The target was the anti-sigma factor antagonist from Propionispora.

Target sequence: MNSESGVLLLDRQIEVQQERILVELKGCMYEDHAALLGQELSNYVSRGYNTYIIDMSSLDYIDSSGIGVLMAINKLSQRSGGSVTLQGLKGTVRELFEITHLNKVFKLQQVSC

Starting minibinder sequence: MSEAARMARELREYLEYLERNPEDVDPQTLEMKRILLEAFEERIDEDDDRAVMLAYRVFKAVQ

Folding the sequences together gives this model.
């Protein structure tokens, strides 16, 4: 895969809030971005953080690699006694979750605050 | 046999392998694979080629 002619950007912000990891995803998540996010979140898991809130309300696209990373973090969190909650699914990302029944795999939450 | 039917057989046989060899997969991944296969087969029944390919790729991405 050659990406030098185009820049596909994911803007991710990770914040530690008390005992929770808050992740904001903006833009489009492709394989390279997913791998980096996976490494970052795995480091937080290894440091004892087991509860994750992932805000996807500004995420316009995610491919199967990104889904794989989210599923991997979900497994690690659950093994550590925590959970991963996804918020703000919209557009094609929401359709992806509905088509694949990922709502049965992930904890989905409507944002009220 | 259609290509979607071949894909379904591939995924089902793989899941059956994992169920016979539980030491090769953790229980959470196995459960995720079961959910994804069910979704994949529903997309085939709905005759939606794009959704079938999407579900297939997601199944393959789960580790």
């Amino acid at each position: 895969m050659n990406s030098e002619s185009g820049v596909l950007l994911l803007d991710r912000q990770i914040e530690v809030q008390q005992e929770r990891i808050l992740v904001e995803l903006k833009g489009c998540m492709y394989e390279d971005h997913a791998a980096l996010l996976g490494q970052e979140l795995s480091n937080y898991v290894s440091r004892g953080y087991n509860t994750y809130i992932i805000d996807m309300s500004s995420l316009d696209y995610i491919d199967s690699s990104g889904i794989g990373v989210l599923m991997a973090i979900n497994k690690l969190s659950q093994r550590s006694g925590g959970s991963v909650t996804l918020q703000g699914l919209k557009g094609t990302v929401r359709e992806l979750f509905e088509i694949t029944h990922l709502n049965k795999v992930f904890k989905l939450q409507q944002v009220s605050c | 046999m259609s290509e979607a039917a071949r894909m379904a057989r591939e995924l089902r046989e793989y899941l059956e392998y994992l169920e016979r060899n539980p030491e090769d997969v953790d229980p959470q991944t196995l459960e995720m694979k079961r959910i994804l296969l069910e979704a994949f087969e529903e997309r085939i029944d709905e005759d939606d080629d794009r959704a079938v390919m999407l579900a297939y790729r997601v199944f393959k991405a789960v580790q």

All structures and binding outcomes described here were computed predictions, not experimental measurements.

## Candidate 1: D26->Q and T29->Y

In the starting design, the first parent, binder loop residue D26 formed salt bridges with target K75 and R79, while T29 in helix 2 hydrogen-bonded to K75. Introduced together, D26->Q and T29->Y were a large setback for predicted binding. The candidate could not be placed reliably on the target. Lost negative charge, added bulk or both may have been responsible.

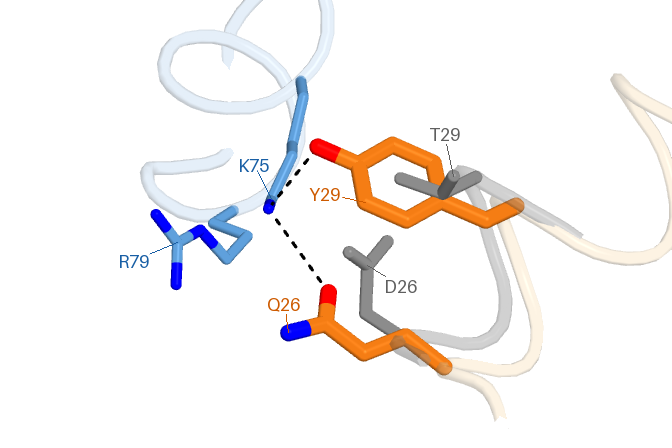
D26->Q and T29->Y near target K75 and R79, with old side chains gray, new ones orange and target residues blue. Each close-up shows one of several predicted models, with close polar atoms joined by dashes; the description keeps to bonds found in a majority of the models.

## Candidate 2: L36->Y

Binder L36, in helix 2, only grazed target M71, T100 and L102. Comparing L36->Y with the parent gave the parent a large advantage in predicted binding. No dependable binding arrangement emerged, suggesting that this largely nonpolar patch could not accommodate a bulky ring with a hydroxyl group.

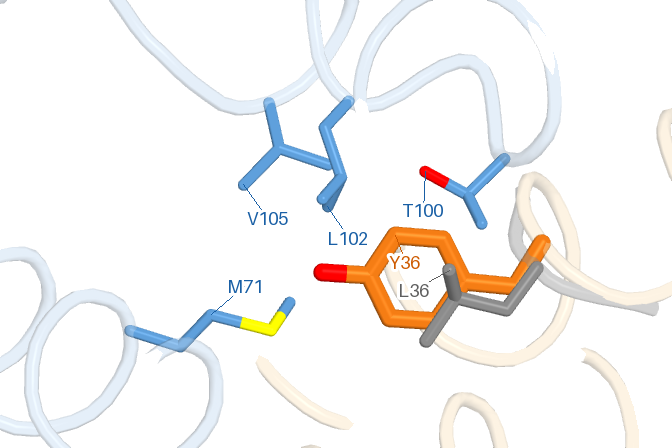
L36->Y, overlaid on the parent's pose, with target M71, T100, L102 and V105.

## Candidate 3: I35->V and R43->N

In binder helix 2, I35 rested against target H101, K104 and V105, while R43 lay against target I99 and hydrogen-bonded to its backbone. Following I35->V and R43->N, the binder was predicted to bind far less tightly. Its position on the target became uncertain. Both shorter side chains may have fallen short of their partners, but their effects could not be separated.

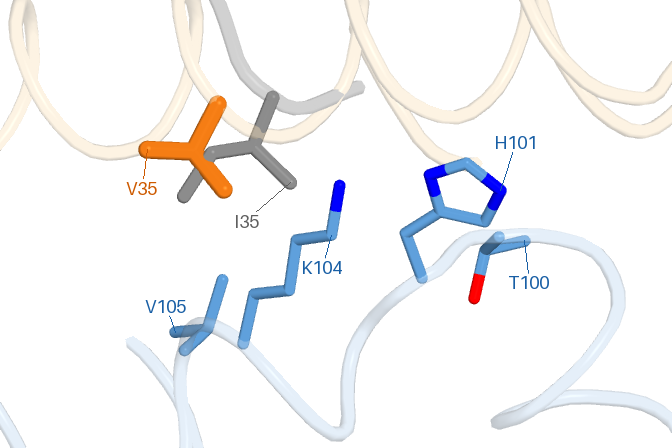
I35->V, overlaid on the parent's pose, with target T100, H101, K104 and V105.

## Candidate 4: T29->V

This substitution replaced binder T29, a hydrogen-bond partner of target K75, with a nonpolar residue of similar size. According to the prediction, T29->V made the binder worse at holding the target. Valine still touched K75 but had no hydroxyl to bond with it, and binder D26 also lost its salt bridge to K75. The lysine was probably left short of polar partners.

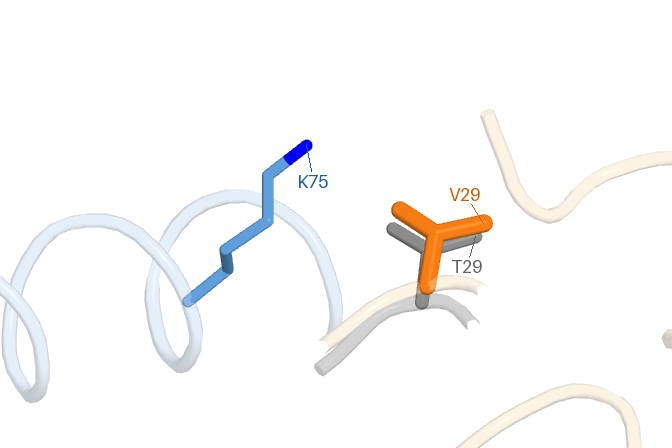
T29->V beside target K75.

## Candidate 5: T29->D and A55->D

Binder T29 hydrogen-bonded to target K75, and A55, in helix 3, made marginal contact with target T100. Introducing T29->D and A55->D was a major setback for modelled binding. No reliable complex was obtained. Aspartate might suit the lysine, whereas burying a charge at position 55 would probably be costly, but neither substitution was tested alone.

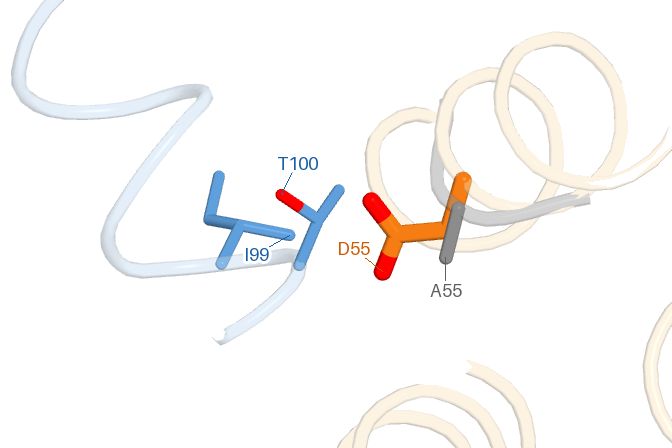
A55->D, overlaid on the parent's pose, with target I99 and T100.

## Candidate 6: D26->W

Here tryptophan replaced binder D26, the salt-bridge partner of target K75 and R79. Between D26->W and the parent, predicted binding strongly favored the parent. The candidate had no well-defined placement. As in candidate 1, an acid had been removed from beside two basic residues, consistent with a need for negative charge there, although bulk may also have mattered.

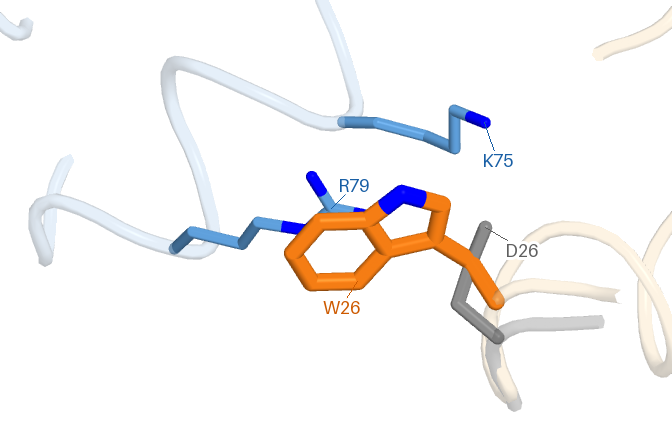
D26->W, overlaid on the parent's pose, with target K75 and R79.

## Candidate 7: A55->V

The methyl group of binder A55 scarcely reached target T100. Following A55->V, the binder was expected to bind more tightly, and this candidate became the parent. V55 settled against both target I99 and T100. Its two extra carbons probably filled spare space without the burial penalty that aspartate would carry.

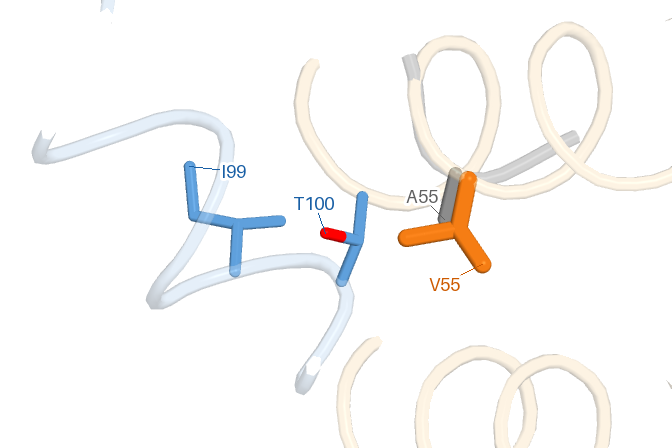
A55->V beside target I99 and T100.

## Candidate 8: V62->A

Binder V62, in the C-terminal loop, sat against target M71. In the prediction, V62->A made the binder much worse at holding the target. The binder shifted, leaving A62 in faint contact with target E31, D63, S64 and S65. Binder Q28 now met target G68, and binder M32 met target S64 and I67. The polar links from binder D26 and T29 to K75, and from Q28 to target Q78, were lost. Valine's contact with M71 may therefore have helped keep the interface aligned.

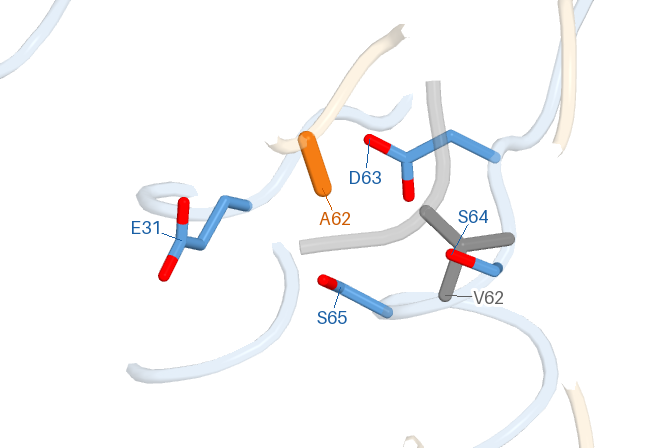
V62->A, with the parent overlaid on the new pose, near target E31, D63, S64 and S65.

## Candidate 9: M32->E and A51->R

Binder M32, in helix 2, lay against target M71, K75 and V105, while A51, in helix 3, touched target I99. Introduced into this binder, M32->E and A51->R were an improvement for predicted binding, and both joined V55 in the new parent.

E32 kept methionine's contacts and added a salt bridge with K75, while R51 kept the I99 contact and formed a salt bridge with target E95. Binder D26 and T29 lost their polar links to K75, and I35 lost its contact with V105. Each new side chain offered a carbon stem for packing and a complementary charged tip, which probably outweighed those losses. Neither substitution could be credited individually.

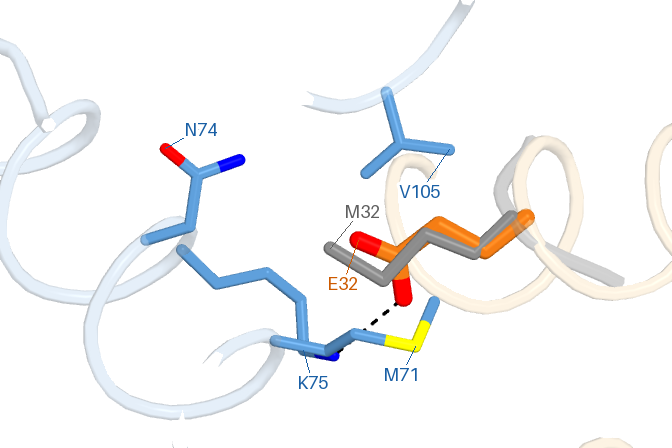
M32->E among target M71, N74, K75 and V105.

## Candidate 10: L36->I

Binder L36 made only light contact with target M71, T100 and L102. Against L36->I, the parent held the advantage in computed binding. Yet I36 fitted more closely against M71 and L102, and binder I35 regained target V105. These contacts did not explain the decline; isoleucine's branching near the backbone may have suited the helix less well.

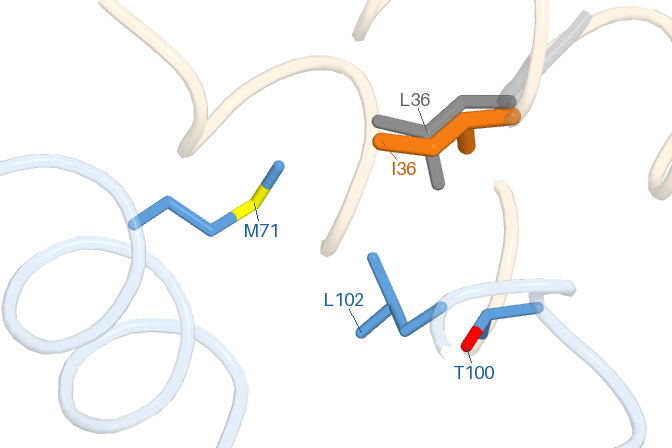
L36->I beside target M71, T100 and L102.

## Candidate 11: Q28->M

Binder Q28, in helix 2, leaned on target K75 and hydrogen-bonded to target Q78. Following Q28->M, the binder was predicted to bind about as tightly as the parent, which was retained. M28 lay along target K75, Q78 and R79, and binder I35 regained target V105. The added packing apparently offset the missing hydrogen bond.

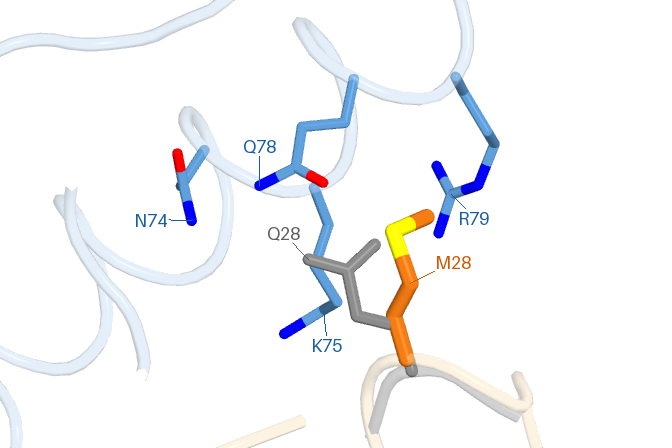
Q28->M near target N74, K75, Q78 and R79.

## Candidate 12: E42->R

Binder E42, in helix 2, hydrogen-bonded to target H101. According to the prediction, E42->R left the binder no better or worse at holding the target, and the substitution was not kept. R42 found no consistent target partner, which suggested that the original hydrogen bond contributed little.

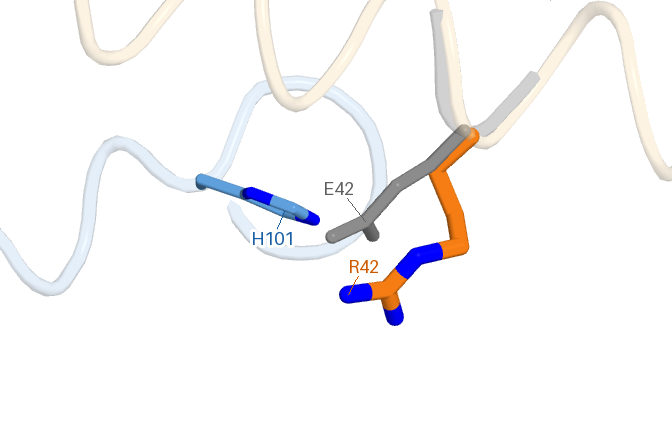
E42->R near target H101.

## Candidate 13: A39->G

Binder A39, in helix 2, nestled against target T100 and H101. Introducing A39->G was a large setback for predicted binding. G39 only brushed target I99 and H101. Binder R43 lost its hydrogen bond to the I99 backbone, L54 its contact with I99, and A61 its contact with target S64. Binder T29, I35 and L36 gained contacts with target K75, V105 and L102, respectively, but these did not compensate. Glycine probably removed a close-fitting methyl group and loosened the helix.

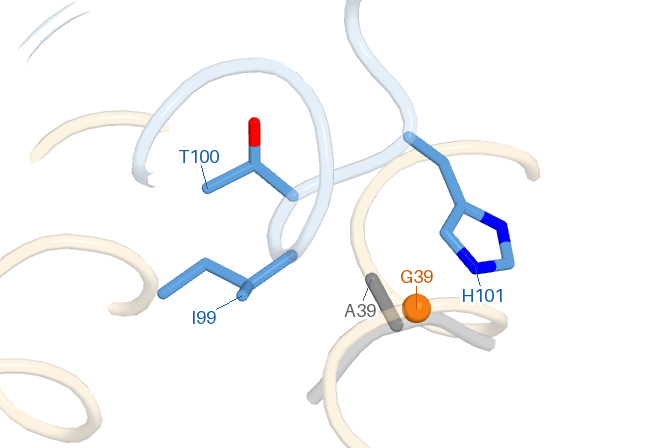
A39->G beside target I99, T100 and H101.

## Candidate 14: Q28->M and D45->A

Binder Q28 touched target K75 and hydrogen-bonded to Q78, whereas D45, also in binder helix 2, had no persistent target contact. The comparison of Q28->M plus D45->A with the parent was a tie in predicted binding, so the parent stayed. M28 rested on K75 and Q78, binder I35 regained target V105, and A45 remained unengaged. Together with candidate 11, this suggested that the acid at position 45 was dispensable.

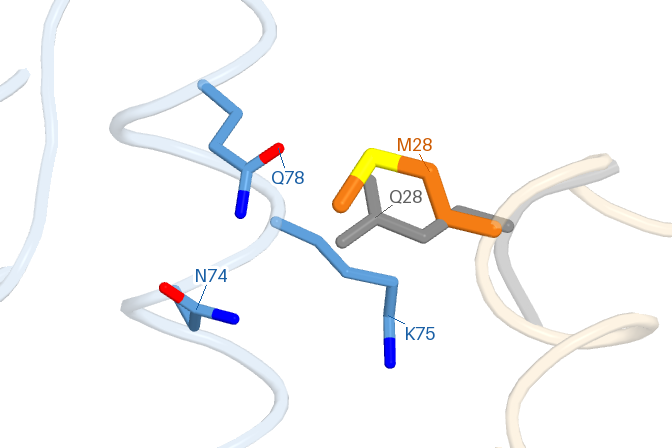
Q28->M near target N74, K75 and Q78.

## Candidate 15: V62->W

This substitution enlarged binder V62, the loop residue contacting target M71. Following V62->W, the binder was expected to bind less tightly. W62 spread over target M71, A72 and K75. Binder D26 and T29 recovered their links to K75, and I35 its contact with target V105, but E32 lost its salt bridge. The ring may have disturbed that pairing with K75. Since alanine also fared worse, an intermediate size seemed to suit this position.

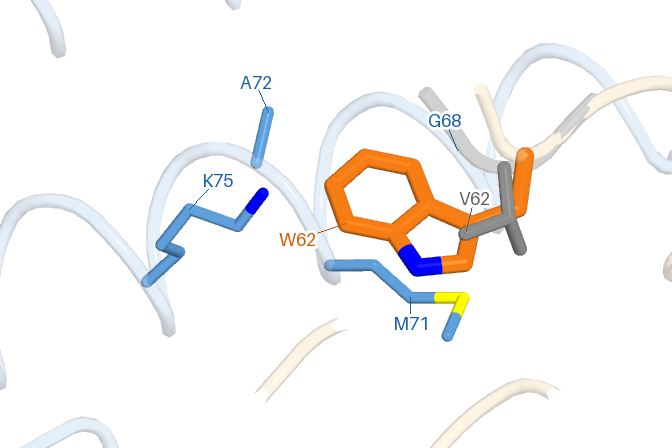
V62->W beside target G68, M71, A72 and K75.

## Candidate 16: L36->I and A39->G

Binder L36 skimmed target M71, T100 and L102, while A39 fitted against target T100 and H101. In the prediction, L36->I with A39->G made the binder much worse at holding the target. I36 pressed on L102, and G39 hardly reached target I99 and H101. Binder T29 and I35 regained target K75 and V105, respectively. However, binder E38 lost its salt bridge with target K104, R43 its hydrogen bond to the I99 backbone, and L54 its I99 contact. Judging from the single substitutions, glycine probably did most of the damage.

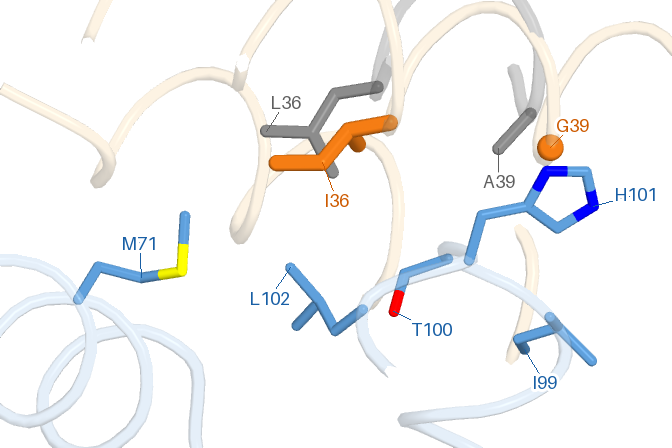
A39->G and L36->I with target M71, I99, T100, H101 and L102.

## Final design and design preferences

Candidate 9 was the best overall. It carried M32->E, A51->R and A55->V, had a confidently modelled interface, and was predicted to bind far better than the starting design.

Final sequence: MSEAARMARELREYLEYLERNPEDVDPQTLEEKRILLEAFEERIDEDDDRRVMLVYRVFKAVQ

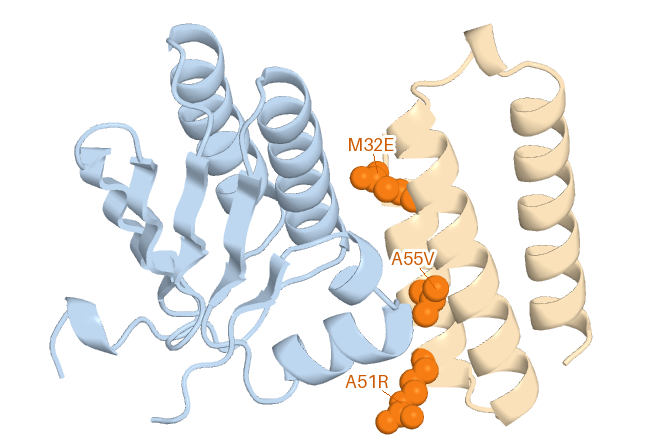
The final complex, with the target pale blue, the binder pale orange and side chains differing from the start as orange spheres.

The predictions favored small to medium nonpolar side chains at the center of the interface: binder A39 against target T100 and H101, V55 against I99 and T100, and V62 against M71, with leucine retained at position 36. Binder I35, L54, V58 and A61 extended this surface, although none was tested alone.

Around that center, the favored design matched the target's charges. Binder D26, E32 and E38 paired with target R79, K75 and K104, respectively, and binder R50 and R51 with target E95, while binder R43 bonded to the I99 backbone. Binder positions 28, 42 and 45 tolerated the substitutions tried.

The predictions disfavored glycine at 39, alanine at 62, isoleucine at 36, aromatic rings at 26, 36 or 62, and removing polar partners of target K75 without replacement. Charge at 55 was also suspect. Additional contacts alone did not ensure better predicted binding, which appeared to depend on each side chain's size and charge suiting its site.